User: What surface does the binder cover on this target, a TetR family transcriptional regulator from Kibdelosporangium aridum?

Target sequence: MALREMKVQRTRQAIVAVGAGLFLSQGYDATTMEQIAERAEVGKSTLYRYFPTKEDVLLGSFSARMGVTAELVRSRPADEDLSVVLGHVVRAYVQVNDAATRELRAIIDAHPAARAKVWDLVAQEQALLEAALAERLGLDAPDLGVVMSARIATTLAVVASENVLGDHRPLDERIERILRDLDHARIVFPSVPSGV

Starting minibinder, 84 residues: DDDFQDKLAAFYQGAYEFQYLAELLGSSLDNPDDWPEGVQEARDEMSEVFEEASENPEDIDEDTLDEAIEALNEGVEELEELLE

Predicted complex (target, then binder):
Amino acid sequence: MALREMKVQRTRQAIVAVGAGLFLSQGYDATTMEQIAERAEVGKSTLYRYFPTKEDVLLGSFSARMGVTAELVRSRPADEDLSVVLGHVVRAYVQVNDAATRELRAIIDAHPAARAKVWDLVAQEQALLEAALAERLGLDAPDLGVVMSARIATTLAVVASENVLGDHRPLDERIERILRDLDHARIVFPSVPSGV
Amino acid sequence: DDDFQDKLAAFYQGAYEFQYLAELLGSSLDNPDDWPEGVQEARDEMSEVFEEASENPEDIDEDTLDEAIEALNEGVEELEELLE
Repeated sequence: MALREMKVQRTRQAIVAVGAGLFLSQGYDATTMEQIAERAEVGKSTLYRYFPTKEDVLLGSFSARMGVTAELVRSRPADEDLSVVLGHVVRAYVQVNDAATRELRAIIDAHPAARAKVWDLVAQEQALLEAALAERLGLDAPDLGVVMSARIATTLAVVASENVLGDHRPLDERIERILRDLDHARIVFPSVPSGV
Repeated sequence: DDDFQDKLAAFYQGAYEFQYLAELLGSSLDNPDDWPEGVQEARDEMSEVFEEASENPEDIDEDTLDEAIEALNEGVEELEELLE
């Protein structure tokens, strides 16, 4: 990692961490961008360059990790099966999202601007992941297989996080169970409807 | 309390950096028992603070925060060594 990138990341993370502490200790609505800048010991112009809005600070741990799944794909051995590579992606994806938002989820759910930012970040991460998978496969651009593989990995992470199966085990064990059981799952794929 | 807020900020900064580095190393850290001891301690201490924060962030024990911050600093250093 280049020295400049490490310094930028540390400054961004300091701002995000200060924001999280203030949001949780004094409340989201009561916290101002000026308070965040002051406590993080950054100028207002620096703060607004990294985070145009308070919602961007709230979600900064997600945006700071933008591209982590893509970097993970690139770091895997070239001869590793793609299914195993995607298993690592699922674990990384869920661990980041669950830990980063657990304490702040009520705030995010209560604020439409924050919810919209979440959708934006998910879309950006998907595009980066798809590009990394295409590159790994020697493709000029993501094809249907790459797009669907990335979307399935994200969906599996969501299924594990939302606990739709009622599994009371810790999240990382739920992820491993879902990945092991996937080959036995009766997945029904849609087909062209009759008479359309 | 400024001192408590400073500790919360320090904790979250360490936790976010730890989680980021652990994600980059995820495949190399598949078995938690194979993790460097400092990384295991950081995960455990971080998890304890997250549990307290989810219940009542205003009443997080400051000794627990201090222990977690120290463990995270060591764990992050060990994770950085693995990336090099």

Model: It is a helical surface that mixes small and aliphatic residues with polar and charged ones, including several arginines. All structures and binding effects described here are computed predictions, not laboratory measurements. Each design is compared with the best so far, called the working design.

User: What do Phe50→Val and Ala53→Asp do in the binder's second helix?

Model: The design ranks worse, so both are dropped. Neither it nor the starting binder is placed reliably on the target, leaving no contacts to explain the loss.

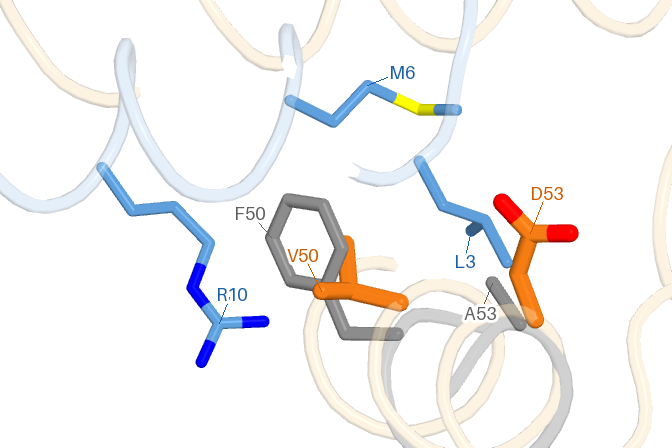
Phe50→Val and Ala53→Asp with target Leu3, Met6 and Arg10, the old binder overlaid on the new pose; old side chains are gray, new ones orange and target residues blue. Only one of the repeated predictions is pictured each time, with dashes for its possible hydrogen bonds; the text goes by what most predictions agree on, which may be fewer bonds.

User: And Asp2→His, at the start of the first helix?

Model: It is predicted to be neutral and is not kept. The binder's placement is uncertain with either residue.

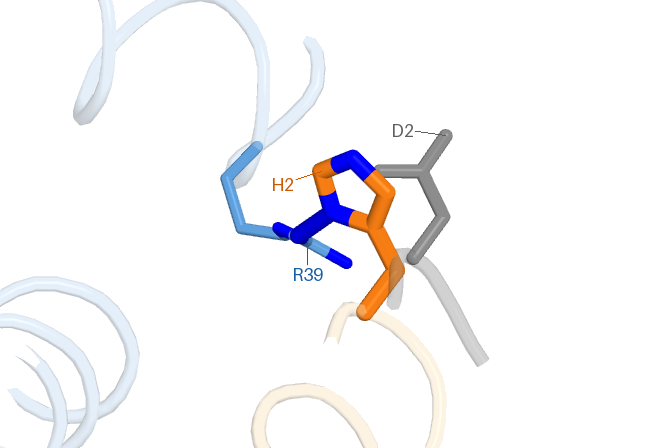
Asp2→His with target Arg39.

User: How about Ala9→Phe with Tyr16→Asn, further along that helix?

Model: Computed binding goes down, and the starting binder remains the working design. There is still no dependable pose, and the effects of the two swaps cannot be separated.

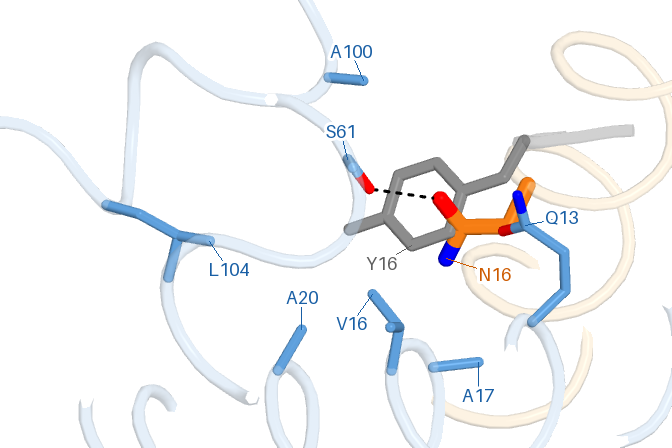
Tyr16→Asn with target Ala17, Ala20, Ala100 and Leu104.

User: What about Asp6→Glu with Tyr16→Phe, also in the first helix?

Model: This ranks far better and becomes the working design. A defined pose emerges, in which binder Glu6 forms a salt bridge with target Arg39, while Phe16 rests against target Ala17, Ala20, Leu24, Ala100, Thr101 and Leu104. Glutamate reaches further than aspartate, and a ring without tyrosine's hydroxyl plausibly suits this mostly nonpolar patch. Either swap, or both, could account for the gain.

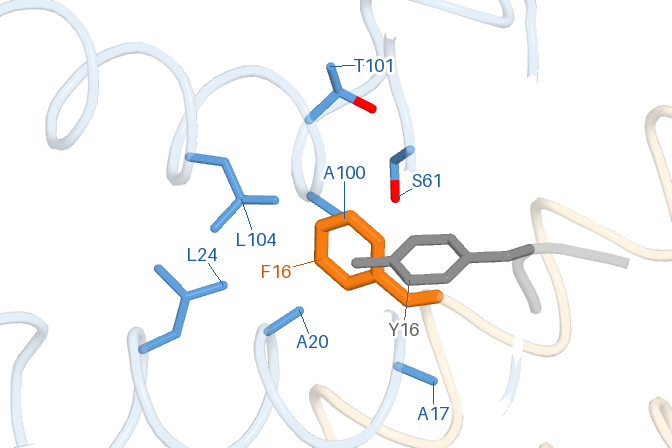
Tyr16→Phe with target Ala17, Ala20, Leu24 and Leu104.

User: What does Ala9→Glu do from there?

Model: It is predicted to destabilize the complex severely and is discarded. Binder Ala9 only grazes target Gly21, Ser25 and Arg39, and with glutamate the pose becomes uncertain. Despite the nearby arginine, partly burying a charge here may be costly.

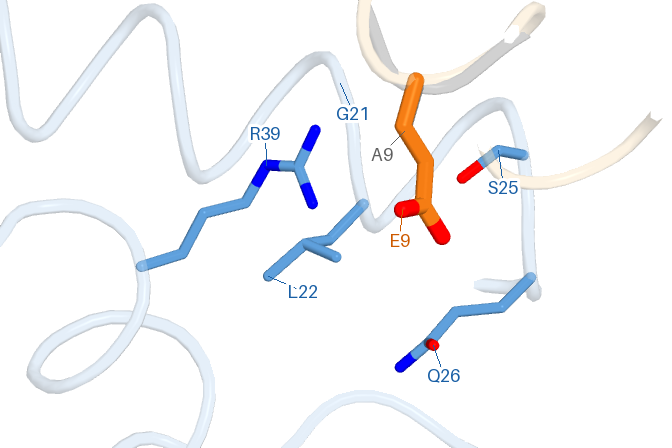
Ala9→Glu overlaid on the earlier pose, with target Gly21, Leu22, Ser25 and Arg39.

User: And Phe16→Ile together with Phe50→Met?

Model: The pair ranks worse, so both phenylalanines stay. Binder Ile16 still meets target Ala17, Ala20 and Ala100 but misses Leu24, Thr101 and Leu104. Binder Met50 touches target Ala99 and Ala100, just as Phe50 does. That points to isoleucine's shorter reach, though the methionine may contribute.

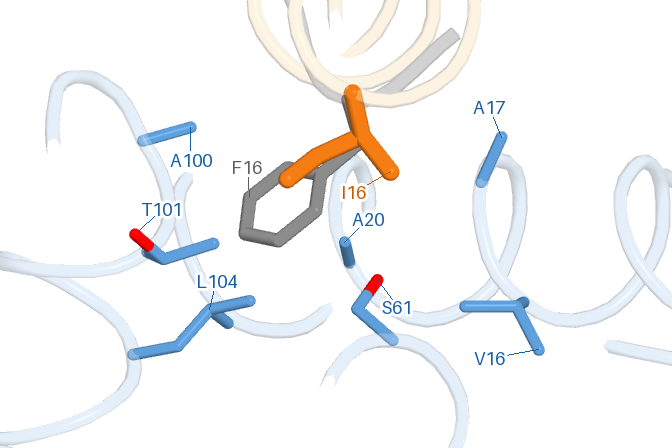
Phe16→Ile with target Ala17, Ala20, Ala100, Thr101 and Leu104.

User: What happens with Phe50→Tyr alone?

Model: Computed binding drops sharply, and the swap is rejected. Binder Phe50 lies against target Ala99 and Ala100, whereas the tyrosine design has no reliable placement. The added hydroxyl may lack room or a hydrogen-bond partner beside those alanines.

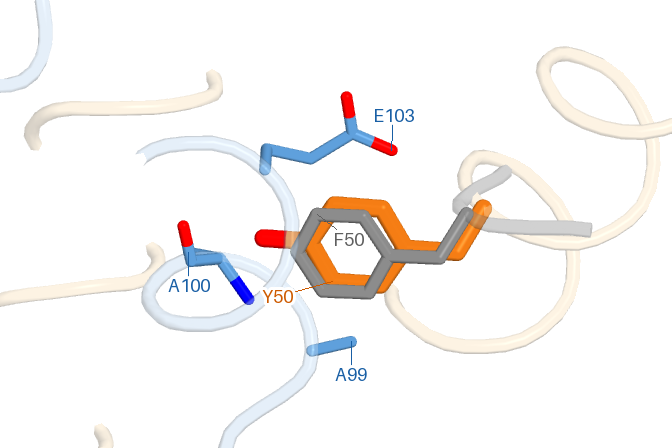
Phe50→Tyr with target Ala99, Ala100 and Glu103.

User: How does Trp35→Met, in a binder loop, fare?

Model: It is predicted to be beneficial and joins the working design. Neither side chain makes lasting contact with the target, and binder Phe16 loses its contact with target Ala100, so the interface does not explain the gain.

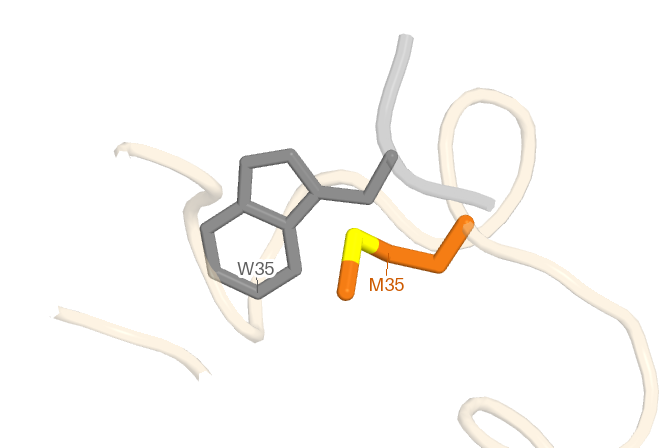
Trp35→Met, with no target residue near enough to draw.

User: What about Phe16→Thr, with Glu80→Asp in the third helix?

Model: Together they are predicted to be deleterious, and neither is kept. Binder Thr16 retains target Ala17 and Ala20 but gives up Glu103 and Leu104, which the ring reaches in the working design. Either acid at binder position 80 only brushes target Arg10, and binder Phe50 picks up target Ala99 and Ala100. As with isoleucine, a small branched side chain seems to cover too little of the patch.

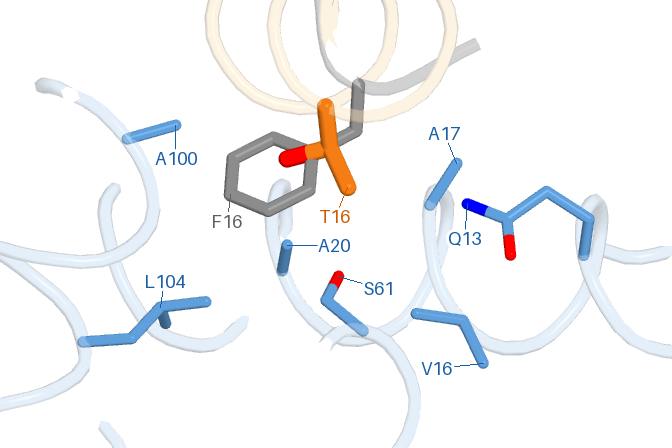
Phe16→Thr with target Ala17, Ala20 and Leu104.

User: And Leu21→Gly plus Glu23→Tyr in the first helix?

Model: That design ranks far worse and is set aside. Binder Tyr23 lies against target Arg65, Val68, Ala92, Gln95 and Val96, but Glu23's salt bridge to Arg65 is gone. The binder shifts and gains other contacts, including a hydrogen bond from its Gln19 to target Thr101, so new contacts need not mean a better design. Binder position 21 has no persistent target contact either way, but glycine's flexibility may weaken the helix.

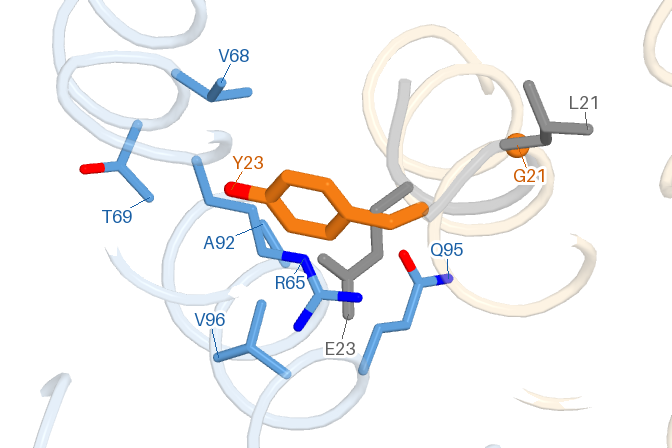
Glu23→Tyr and Leu21→Gly, the old binder overlaid on the new pose, with target Arg65, Val68, Gln95 and Val96.

User: What if Ala9→Glu comes with Tyr20→Gln, in the same helix?

Model: Computed binding falls, leaving the working design unchanged. This time binder Glu9 has a defined position, against target Gly21 and Leu22 and salt-bridged to Arg39. However, binder Glu6 and Gln13 lose their bonds to that arginine, which suggests competition for one partner. Binder Gln20 keeps the tyrosine's contact with target Gln13 and adds a hydrogen bond to its backbone, but its own effect is not isolated.

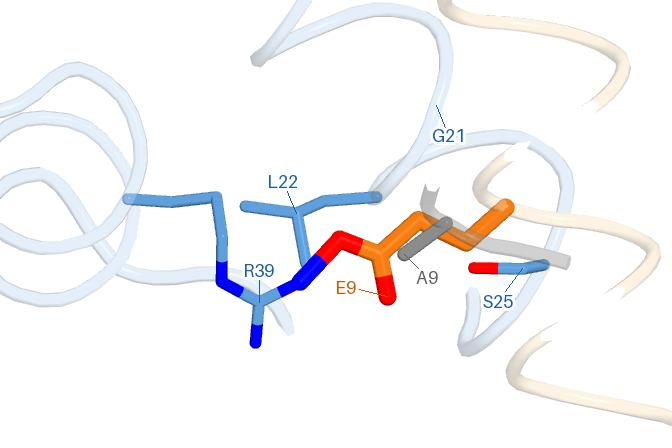
Ala9→Glu with target Gly21, Leu22, Ser25 and Arg39.

User: And Ala9→Phe by itself?

Model: This swap is predicted to stabilize the complex and is carried forward. Where alanine hardly reaches the target, the ring contacts target Val18, Gly21, Leu22 and Arg39, although binder Gln13 loses its hydrogen bond to Arg39. Glycine has no side chain, so it probably leaves a hollow that suits a nonpolar ring better than an acid. The earlier loss alongside Tyr16→Asn may therefore reflect the asparagine or the different background.

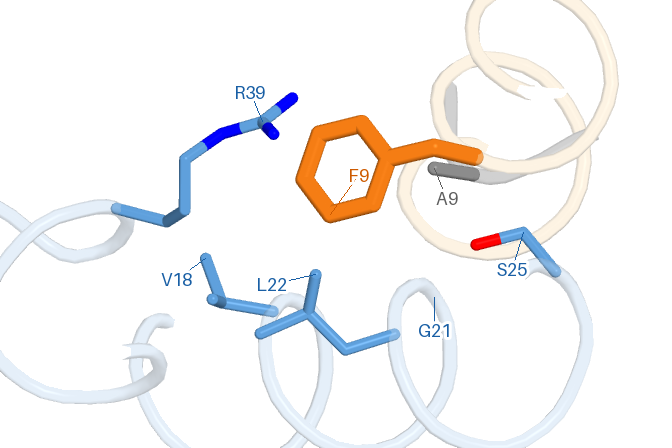
Ala9→Phe with target Val18, Gly21, Leu22 and Arg39.

User: What does Ser28→Asp do, late in the first helix?

Model: The design ranks about the same, so serine stays. Neither residue steadily engages the target. Elsewhere, binder Gln5 gains a hydrogen bond to the backbone of target Ser25, while binder Phe16 loses target Leu24.

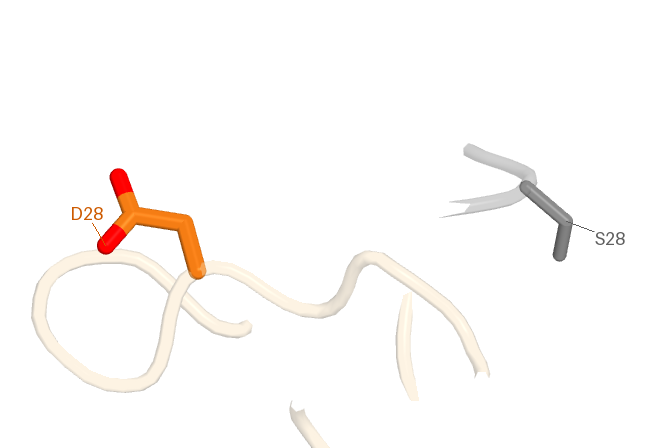
Ser28→Asp, the old binder overlaid on the new pose, with no target residue near enough to draw.

User: How about Glu23→Phe, with Ser54→Arg in the second helix?

Model: Computed binding is essentially unchanged, and neither is adopted. Binder Phe23 trades the salt bridge with target Arg65 for packing against Arg65, Val68 and Gln95, while position 54 makes no lasting contact. The pose moves, bringing binder Phe16 against target Ser61, Ala100 and Thr101 and taking binder Gln5 off target Gln26.

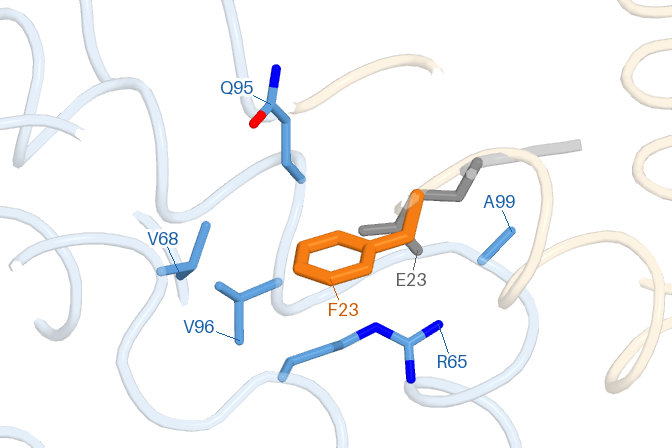
Glu23→Phe with target Arg65, Val68 and Gln95.

User: And Glu23→Phe without the arginine?

Model: It too is predicted to be neutral, so Glu23 remains. The ring meets target Arg65 and Val68, binder Phe16 gains target Ala100 and Thr101, and binder Gln19 reaches target Asp98. The extra packing may roughly offset the lost salt bridge. Since a ring is tolerated here, the large loss with Leu21→Gly and Glu23→Tyr more likely comes from the glycine or the tyrosine's hydroxyl.

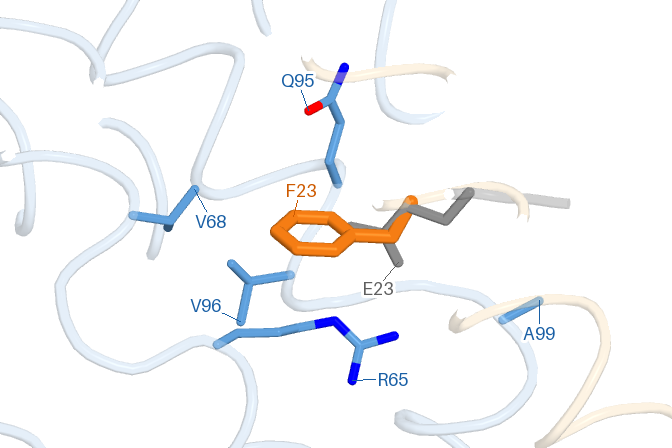
Glu23→Phe with target Arg65, Val68, Gln95 and Val96.

User: What about Tyr12→Leu with Leu24→Ile, in the binder's first helix?

Model: The pair is predicted to be strongly deleterious and is dropped. In the working design, binder Tyr12 leans on target Leu24, while the binder's own Leu24 has no steady target contact. After the swaps, the binder cannot be placed with confidence. Losing the aromatic contact is a plausible cause, though isoleucine also suits a helix less well than leucine.

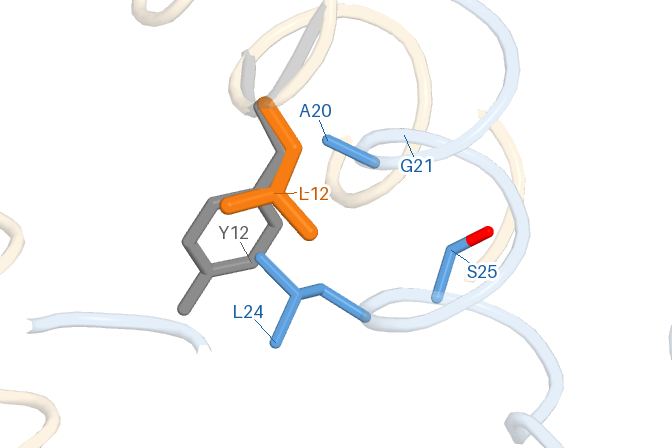
Tyr12→Leu overlaid on the earlier pose, with target Ala20, Gly21, Leu24 and Ser25.

User: Which design is best overall?

Model: The one carrying Asp6→Glu, Ala9→Phe, Tyr16→Phe and Trp35→Met. It ranks far better than the start and has a confidently predicted interface, though whether it really binds is unknown.

Final sequence: DDDFQEKLFAFYQGAFEFQYLAELLGSSLDNPDDMPEGVQEARDEMSEVFEEASENPEDIDEDTLDEAIEALNEGVEELEELLE

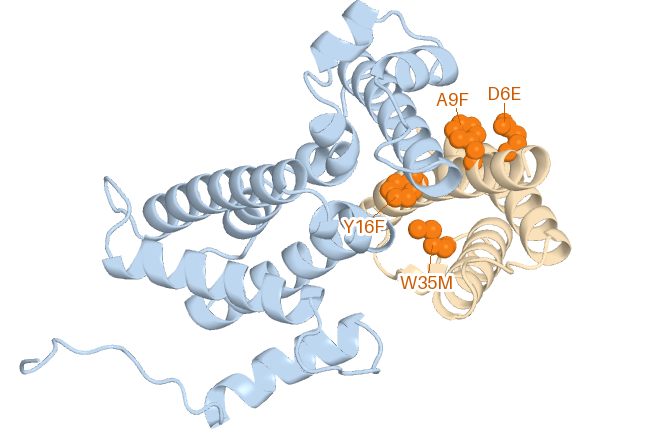
The whole final complex, with the target pale blue, the binder pale orange and side chains that differ from the start as orange spheres.

User: So what does this target want from a binder?

Model: The predictions favor a first helix with an aromatic face. Binder Phe9 covers target Val18, Gly21 and Leu22, binder Tyr12 meets target Leu24, and binder Phe16 spans target Ala17, Ala20, Leu24, Glu103 and Leu104. Phe50, from the binder's second helix, also touches target Glu103. Around these rings, binder acids pair with target arginines: Glu6 with Arg39, Glu17 and Glu80 with Arg10, and Glu23 with Arg65, where phenylalanine does about as well. Methionine is favored over tryptophan at binder position 35, for no evident interface reason.

In the binder, the predictions most clearly disfavor glutamate at position 9 and tyrosine at 50. On the weaker evidence of paired swaps, they also argue against smaller side chains at 16, losing the ring at 12 and putting glycine at 21.